The starting design was a 126-residue nanobody (VHH) directed at a bacterial DUF1488 domain-containing protein. All structures and binding effects described here were computed, and experiments would be needed to confirm them.

The target sequence, possibly one domain of a larger protein: MDNVLAAPRLTNAGILFSVTVEFQQYQCLVPASTLSDLSHSKDPKLDLLDTYRAFQTKIEGVARRLIGAGIIGKPLVIGSGYFQ

The starting nanobody, numbered sequentially rather than by an antibody scheme: EVQLVESGGGLVQPGGSLRLSCAASGRTDSINNMAWYRQAPGKGRELVAGITRGGRLKYADSVKGRFTISRDNAKNTLYLQMNSLRPEDTAVYYCAASVLYLAGGGGGYLVYKEYWGQGTLVTVSS

A model of the two together, with the target as the first chain:
């Protein structure tokens, strides 16, 4: 259902990605700082796309939970605090 | 894991009707949304109709008023009644189901998985 959406994309702000919730597409952004926190890495050369892929299920799952709870943005920004 | 098997495709004249069925088996209690998608030759796969776990329906504009999605929860079967068929409805029709479950501590996160059937061909030709 979501497999034809735009691929995750590196931007200056982090990784931009999409999820579909109840047949509607939502744009989301996971900042570089969130990816650093998830990976426990301070490396300024951290590969953000590889890190996103390593945590993809969790990142997208948090996005789905937030959207299901009515928390929306364009894009929805997925900060580190949602992963405690 | 969920298995989906479509049936009911075939050749039909314009203005005719078909009813597609999708039998779900496996861990069907975890199914969240179910839907029918279609893919015509040379085109991308598109949503035709969907039903959420709560029973809300969505239809593509091109099929509104002609197609009806329904679900029999006792039989774990999804249906698509297709009326007033047109040549542009010719496509392979796929049944899809999504599974959601909550994982992780704290606030948690929703694990999402998609399952797809093999597809059933619908040809509308005079």
């Amino acid at each position: 259902m979501d497999n034809v959406l735009a691929a995750p994309r590196l931007t200056n702000a982090g990784i931009l990605f999409s999820v579909t919730v109840e047949f509607q597409q939502y744009q989301c952004l996971v900042p570089a700082s969130t990816l650093s926190d998830l990976s426990h890495s301070k490396d300024p050369k951290l590969d953000l796309l590889d890190t996103y892929r390593a945590f993809q299920t969790k990142i997208e799952g948090v996005a789905r939970r937030l959207i299901g709870a009515g928390i929306i943005g364009k894009p929805l920004v997925i900060g580190s605090g949602y992963f405690q | 894991e969920v298995q989906l098997v479509e049936s009911g495709g075939g050749l039909v004249q314009p203005g005719g009707s078909l009813r597609l069925s999708c039998a779900a088996s496996g861990r069907t209690d975890s199914i969240n949304n179910m839907a029918w998608y279609r893919q015509a030759p040379g085109k991308g796969r598109e949503l035709v109709a969907g039903i959420t776990r709560g029973g809300r329906l969505k239809y593509a504009d091109s099929v509104k008023g002609r197609f009806t999605i329904s679900r029999d929860n006792a039989k774990n079967t999804l249906y698509l009644q297709m009326n007033s068929l047109r040549p542009e409805d010719t496509a392979v029709y796929y049944c899809a189901a999504s599974v959601l479950y909550l994982a992780g501590g704290g606030g948690g996160y929703l694990v999402y998985k998609e399952y797809w059937g093999q597809g059933t061909l619908v040809t509308v030709s005079s």

The nanobody gripped a loop and a helix of the target. At the loop, binder Asn33, Ala35, Leu47, Thr52 and Lys58 gathered around target Phe23, while binder Arg56 formed a salt bridge with target Glu22. CDR3 lay along the helix. Its Tyr109 covered target Thr57, Lys58, Gly61 and Val62, and its Leu110 made a main-chain hydrogen bond with target Gly61 while resting against Arg64 and Arg65. The backbone of binder Gly107 and Gly108 hydrogen-bonded to target Arg65. Binder Tyr37, Tyr112, Glu114 and Trp116 met the target's N-terminus.

## Round 1: N33Q and Y112W

Together, N33Q and Y112W were predicted to destabilize the complex severely. In the parent sequence, binder Asn33 lay against target Phe23, and binder Tyr112 touched target Arg64 and hydrogen-bonded to Asp2. Tryptophan is larger and lacks the phenolic hydroxyl, but the variant could not be placed reliably, so the cause remained open. Neither substitution was kept.

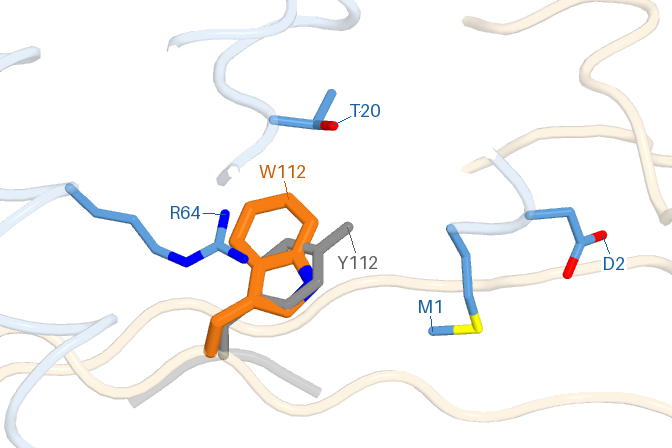
Y112W is shown with target Met1, Asp2, Thr20 and Arg64, with the old side chain in gray, the new one in orange and the target residues in blue. Only one of the repeated predictions is pictured each time, with dashes for its possible hydrogen bonds; the text follows the consensus of the predictions, so the two can differ.

## Round 2: R56H, S98L and Y109Q

The combination of R56H, S98L and Y109Q was computed to be strongly unfavorable and was dropped. No dependable binding mode emerged. Histidine, shorter and mostly uncharged, would be a poor replacement for arginine opposite target Glu22, and glutamine lacks the flat ring that binder Tyr109 laid on the helix. Either loss might have mattered, as might the added bulk at binder position 98, where serine had only grazed target Met1.

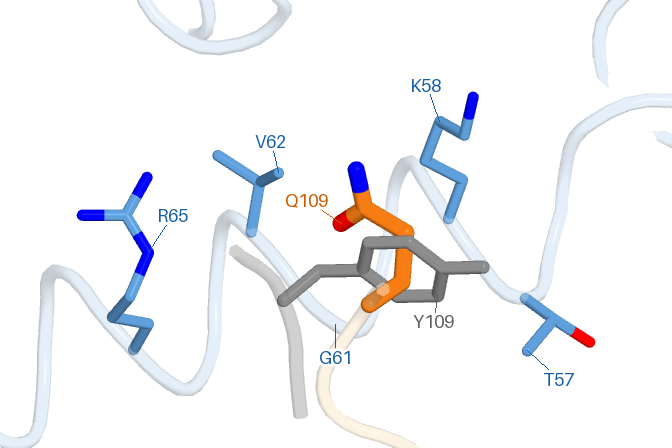
Y109Q is overlaid on the parent pose beside target Thr57, Lys58, Gly61, Val62 and Arg65.

## Round 3: Y101T and Y112W

With Y101T and Y112W, predicted binding was greatly reduced, and the parent sequence stood. Binder Tyr101 had no consistent contact with the target, which cast more suspicion on the replacement of Tyr112 beside target Asp2 and Arg64. The variant's orientation was too uncertain to check this.

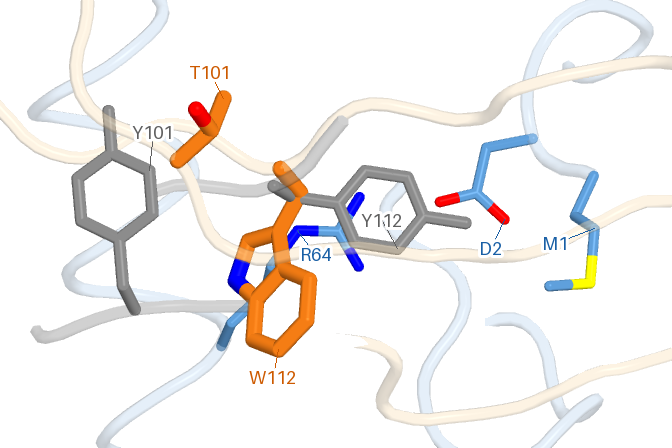
Y112W and Y101T are superimposed on the parent pose with target Met1, Asp2 and Arg64.

## Round 4: L100D and Y112W

Pairing L100D with Y112W was predicted to be deleterious, though less severely than the earlier substitutions. Binder Leu100 had only brushed target Arg64, and an aspartate there could in principle offer a complementary charge. The model gave no trustworthy geometry to show such a pairing, and the variant was set aside.

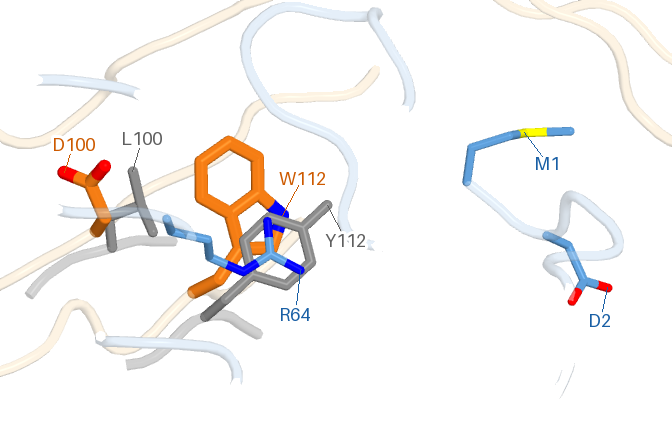
Y112W and L100D appear with target Met1, Asp2 and Arg64.

## Round 5: Y101T and G108L

When Y101T was combined with G108L, the modelled interaction got stronger, and this variant became the parent sequence. Binder Thr101, like the tyrosine before it, made no lasting contact. Leu108 preserved the backbone hydrogen bond to target Arg65, while the neighboring bond from binder Gly107 was lost.

These contacts did not explain the gain. Replacing a glycine may have restricted a very flexible stretch of CDR3, but the effects of the two substitutions could not be separated.

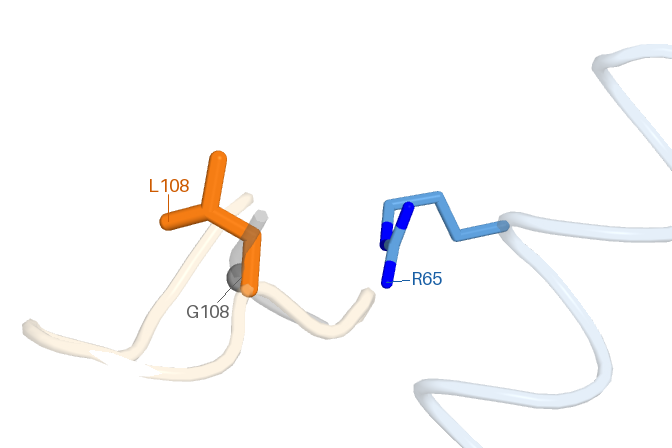
G108L is shown next to target Arg65.

## Round 6: N33Q and Y112W

On the new parent sequence, N33Q and Y112W were again computed to be highly unfavorable and were discarded. Binder Asn33 had still adjoined target Phe23, whereas Tyr112 now rested only on target Arg64. The hydrogen bond to target Asp2 was therefore already absent, and its loss was an unlikely explanation. The variant itself had no well-defined position on the target.

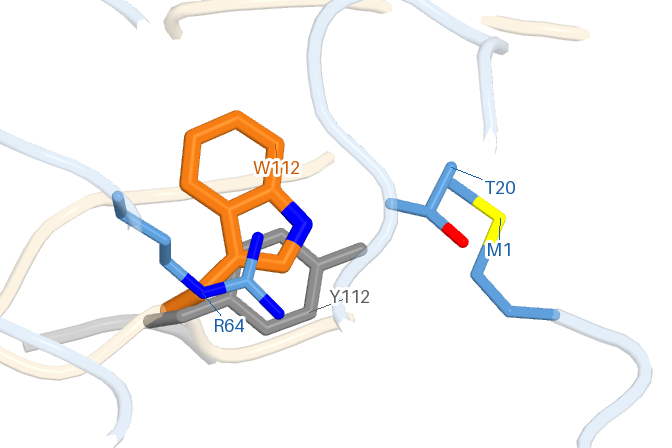
Y112W is laid onto the parent pose near target Met1, Thr20 and Arg64.

## Round 7: S98G, L100D and Y112W

Introduced together, S98G, L100D and Y112W were predicted to stabilize the complex, and all three were carried forward. Binder Asp100 turned a glancing contact with target Arg64 into a salt bridge. Trp112 lay against the same arginine and also reached target Met1. Binder position 98 had no persistent contact before or after, and Tyr109 lost touch with target Thr57.

A carboxylate and a broad aromatic ring both suit arginine, which is charged and has a flat face. Yet the same pair had been computed to be unfavorable in round 4. The surrounding loop presumably made the difference, through Gly98, the inherited Thr101 and Leu108, or some combination of them.

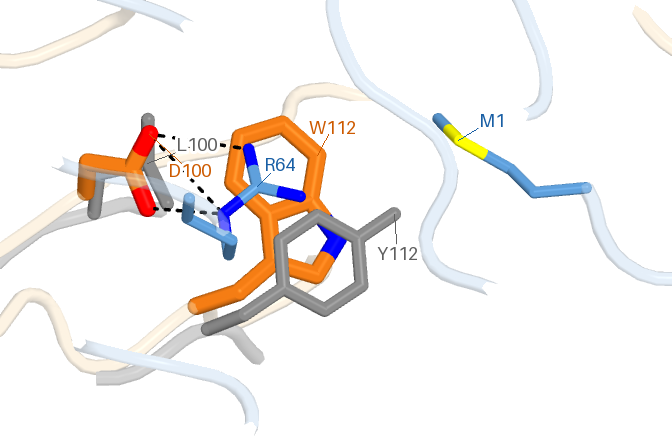
Y112W and L100D are drawn with target Met1 and Arg64.

## Round 8: D100L and W112Y

The reversions D100L and W112Y made the modelled interaction much weaker and were not retained. Binder Leu100 gave up the salt bridge to target Arg64, and Tyr112 kept its contact with that arginine but not with Met1. Binder Tyr109 regained target Thr57, evidently without making up the difference. Since Gly98 remained, it could not by itself account for the preceding gain, which appeared to need Asp100, Trp112 or both.

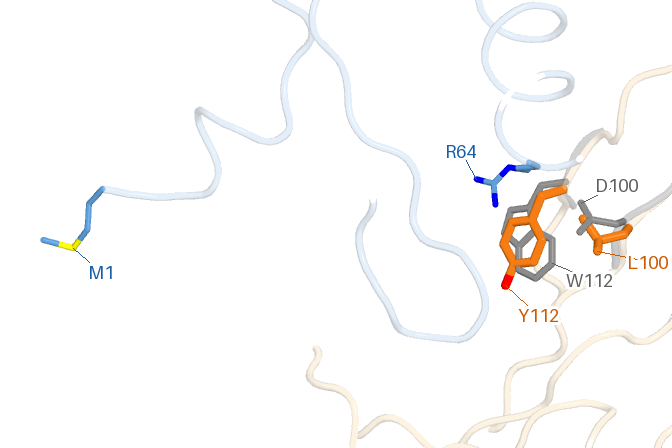
W112Y and D100L are seen alongside target Met1 and Arg64.

## Round 9: A35V and R56Q

A35V with R56Q sharply reduced predicted binding, leaving the parent sequence in place. Binder Ala35 had sat against target Phe23, where a branched valine might crowd the ring. Glutamine at binder position 56 removed the charge that had paired with target Glu22. Both explanations were tentative, because the model did not settle on a credible complex.

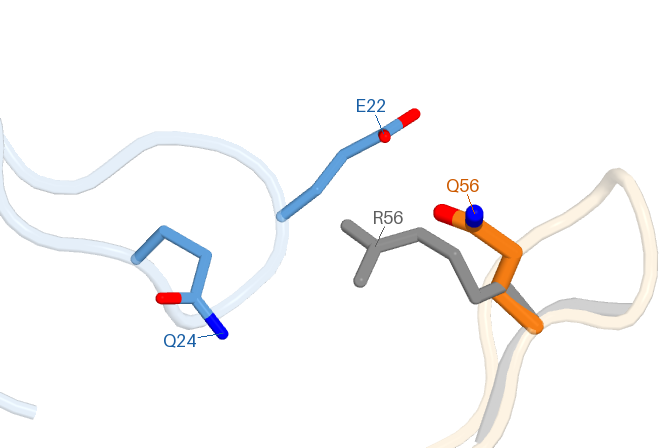
R56Q is overlaid on the parent pose with target Glu22 and Gln24.

## Round 10: N33L, K58H and V111R

The substitutions N33L, K58H and V111R were predicted to be strongly deleterious and were abandoned. Binder Asn33 and Lys58 had both bordered target Phe23, so the site holding that ring was altered in two places. V111R also put a long cation where valine had skimmed target Thr57, on a helix already rich in positive charge. Without a reliable structure, these possible causes could not be distinguished.

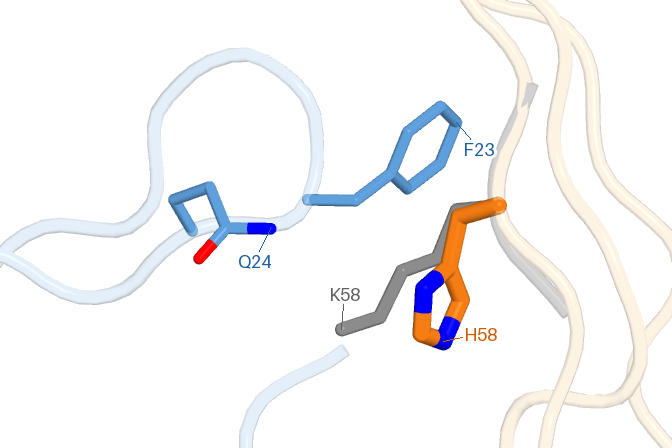
Binder K58H is superimposed on the parent pose beside target Phe23 and Gln24.

## Round 11: L102Y and E114S

L102Y and E114S were predicted to destabilize the complex greatly, and neither was adopted. Binder Leu102 had no regular partner on the target, while Glu114 had lain against target Met1. A short serine might have forfeited that contact, but this hardly explained so large an effect, and the variant's placement was uncertain.

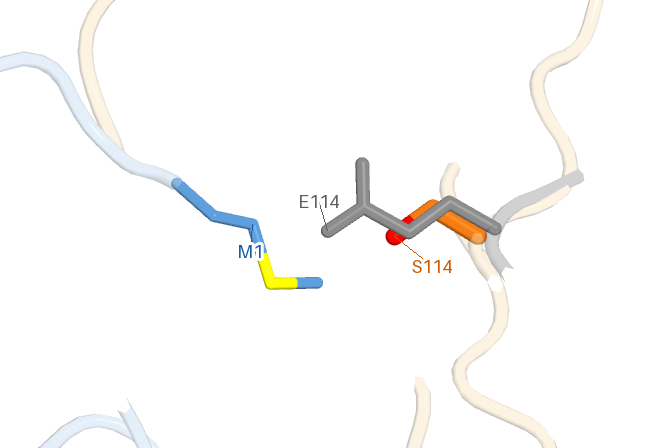
E114S is laid onto the parent pose next to target Met1.

## Round 12: L110M and W112L

After L110M and W112L, the modelled interaction got far weaker, and the parent sequence was retained. Binder Leu110 had nestled against target Arg64 and Arg65 with its backbone bonded to Gly61, and binder Trp112 had covered Arg64 and Met1. A more flexible methionine and the loss of the aromatic face plausibly loosened this patch, although no firm structure was obtained. Hydrophobic character alone seemed insufficient for at least one of the positions.

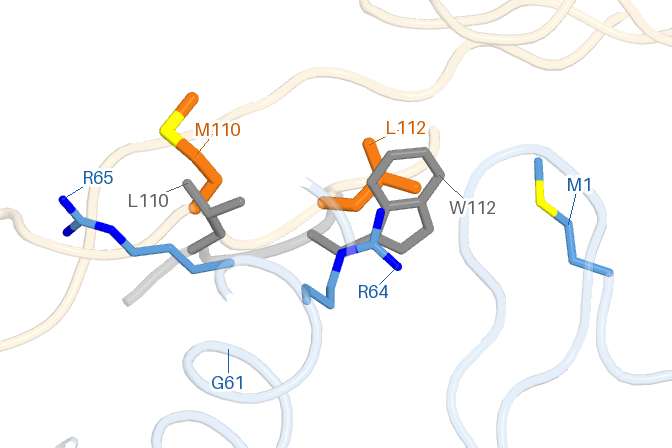
L110M and W112L are overlaid on the parent pose with target Met1, Gly61, Arg64 and Arg65.

## Round 13: L102D and G106A

The pair L102D and G106A was computed to be unfavorable and was not kept. Binder Asp102 nevertheless formed a new salt bridge with target Arg65. Binder Asn33 also gained contact with target Met1, and Tyr37 hydrogen-bonded to that residue's backbone. Ala106, like the glycine it replaced, did not consistently engage the target.

The contacts thus failed to account for the outcome. The cost of desolvating the aspartate, or of reshaping the glycine-rich loop, may have outweighed them.

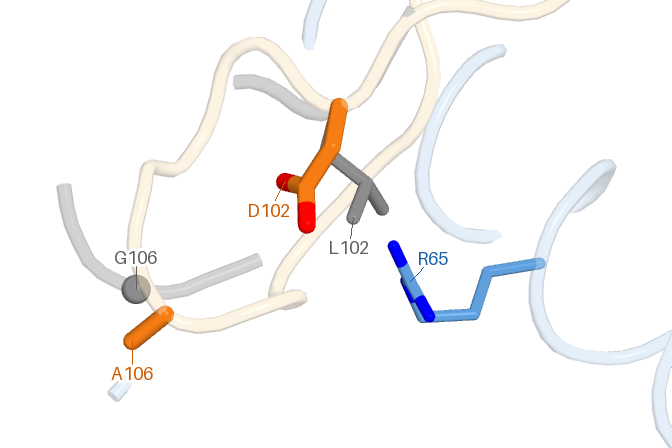
G106A and L102D are shown with target Arg65.

## Round 14: N33Y and K58M

With N33Y and K58M, predicted binding fell steeply, and the variant was rejected. Both substitutions replaced polar binder residues around target Phe23 with more hydrophobic ones, which might seem to suit a phenyl ring. The tyrosine may have been too bulky, or the lysine's charge may have been useful near target Glu22. The modelled arrangement was too doubtful to decide.

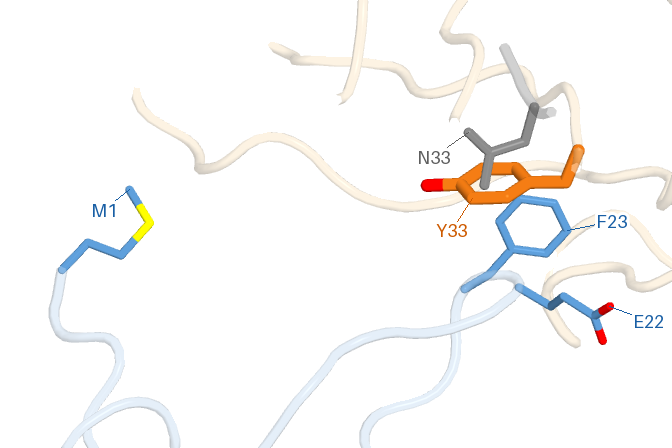
N33Y appears with target Met1, Glu22 and Phe23.

## Round 15: K58Y and L110D

K58Y together with L110D was predicted to be severely deleterious and went no further. No convincing binding geometry was found. Although target Arg64 and Arg65 are positive, binder Leu110 had offered them a nonpolar surface, which aspartate would probably not replace. A rigid tyrosine at binder position 58 could equally have disturbed the fit around target Phe23.

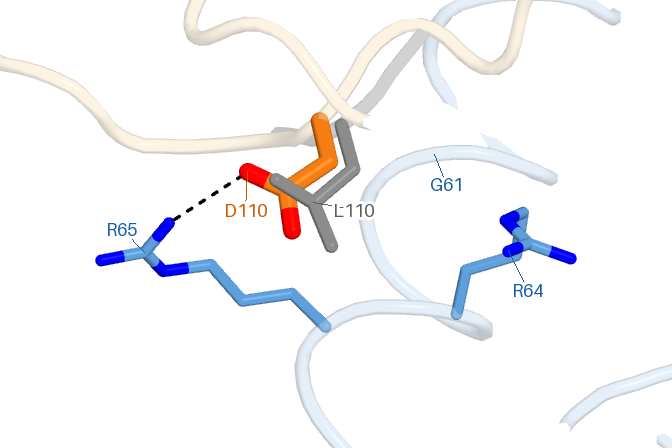
L110D is drawn beside target Gly61, Arg64 and Arg65.

## Round 16: N33Q and G54R

N33Q and G54R improved predicted binding, and both entered the parent sequence. Binder Gln33 maintained the contact with target Phe23, presenting the same amide on a longer side chain. Arg54 came just within reach of target Glu22, where glycine had made no steady contact.

Extra positive charge near the glutamate may have helped, as may a closer fit to the ring, but neither substitution was tested alone. Glutamine was clearly tolerated here, so the results of rounds 1 and 6 probably reflected its partner substitution or the sequence background.

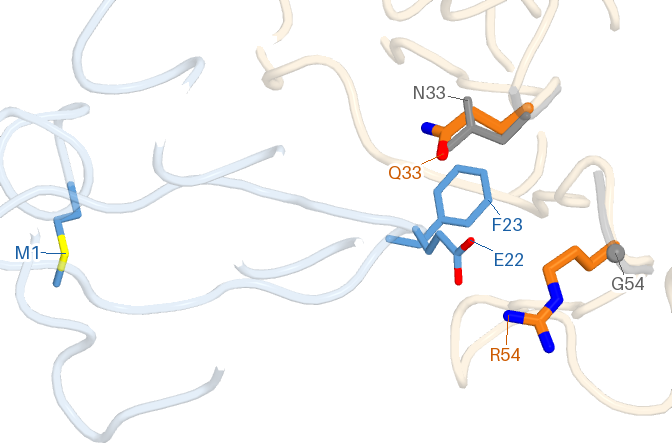
N33Q and G54R are shown with target Met1, Glu22 and Phe23.

## Round 17: R56L and D100L

The combination of R56L and D100L was predicted to be roughly neutral, and the parent sequence stayed as it was. Binder Leu56 and Leu100 made only marginal contact with target Glu22 and Arg64, respectively, in place of the former salt bridges. Meanwhile, binder Arg54 formed its own salt bridge with Glu22, which may have compensated for Arg56. No replacement appeared for Asp100, suggesting that its charge was dispensable in this background.

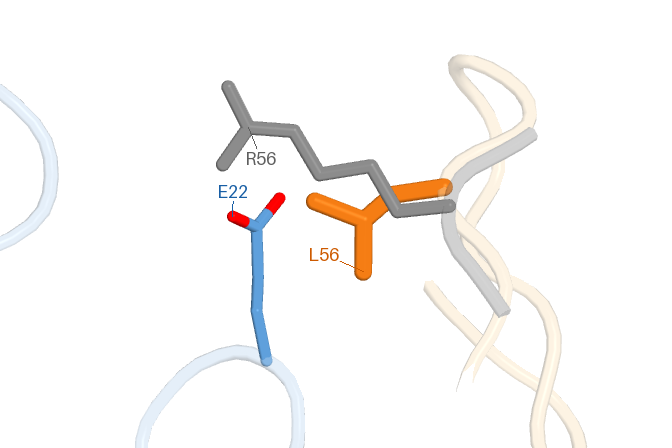
R56L is seen next to target Glu22.

## Round 18: Q33M and W112Y

Q33M and W112Y weakened the modelled interaction and were not carried forward. Binder Met33 still touched target Phe23, and Tyr112 rested on target Arg64, as Trp112 had done. With the same partners before and after, the contacts offered no clear explanation. The smaller ring or the loss of the amide may have made for a poorer fit.

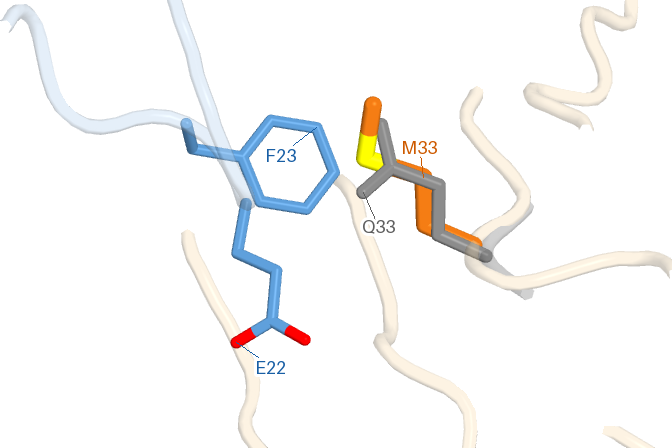
Q33M is drawn with target Glu22 and Phe23.

## The resulting design

The best design overall came from round 16 and carried N33Q, G54R, S98G, L100D, Y101T, G108L and Y112W. Its predicted binding was greatly improved over that of the starting nanobody, and its interface was modelled with moderate confidence.

Its sequence: EVQLVESGGGLVQPGGSLRLSCAASGRTDSINQMAWYRQAPGKGRELVAGITRRGRLKYADSVKGRFTISRDNAKNTLYLQMNSLRPEDTAVYYCAAGVDTLAGGGGLYLVWKEYWGQGTLVTVSS

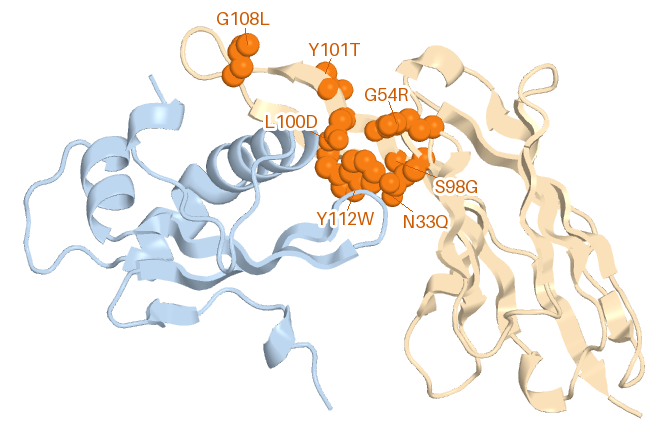
The whole final complex is shown with the target in pale blue, the binder in pale orange and the side chains that differ from the start as orange spheres.

At the target's loop, the predictions favored surrounding Phe23 with binder Gln33, a small Ala35, Leu47, Thr52 and Lys58. They also favored an arginine within reach of target Glu22, supplied by binder position 56 or, in its absence, position 54. At the helix, the preferred binder had an aromatic Tyr109 over target Lys58, Gly61 and Val62, and an aliphatic Leu110 against Arg64 and Arg65, with backbone hydrogen bonds from binder positions 108 and 110. Target Arg64 was well matched by binder Trp112 and Asp100, although that pair was favorable only after other changes in CDR3, and the aspartate could be given up in one background.

The predictions disfavored variants that placed hydrophobic or aromatic residues at binder positions 33 and 58, enlarged Ala35, replaced Tyr109 or Leu110, shrank Trp112 once it was established, or left target Glu22 without an arginine. An additional salt bridge to target Arg65 did not ensure a predicted gain. Because every substitution was made alongside others, these preferences apply most securely to the combinations in which they were found.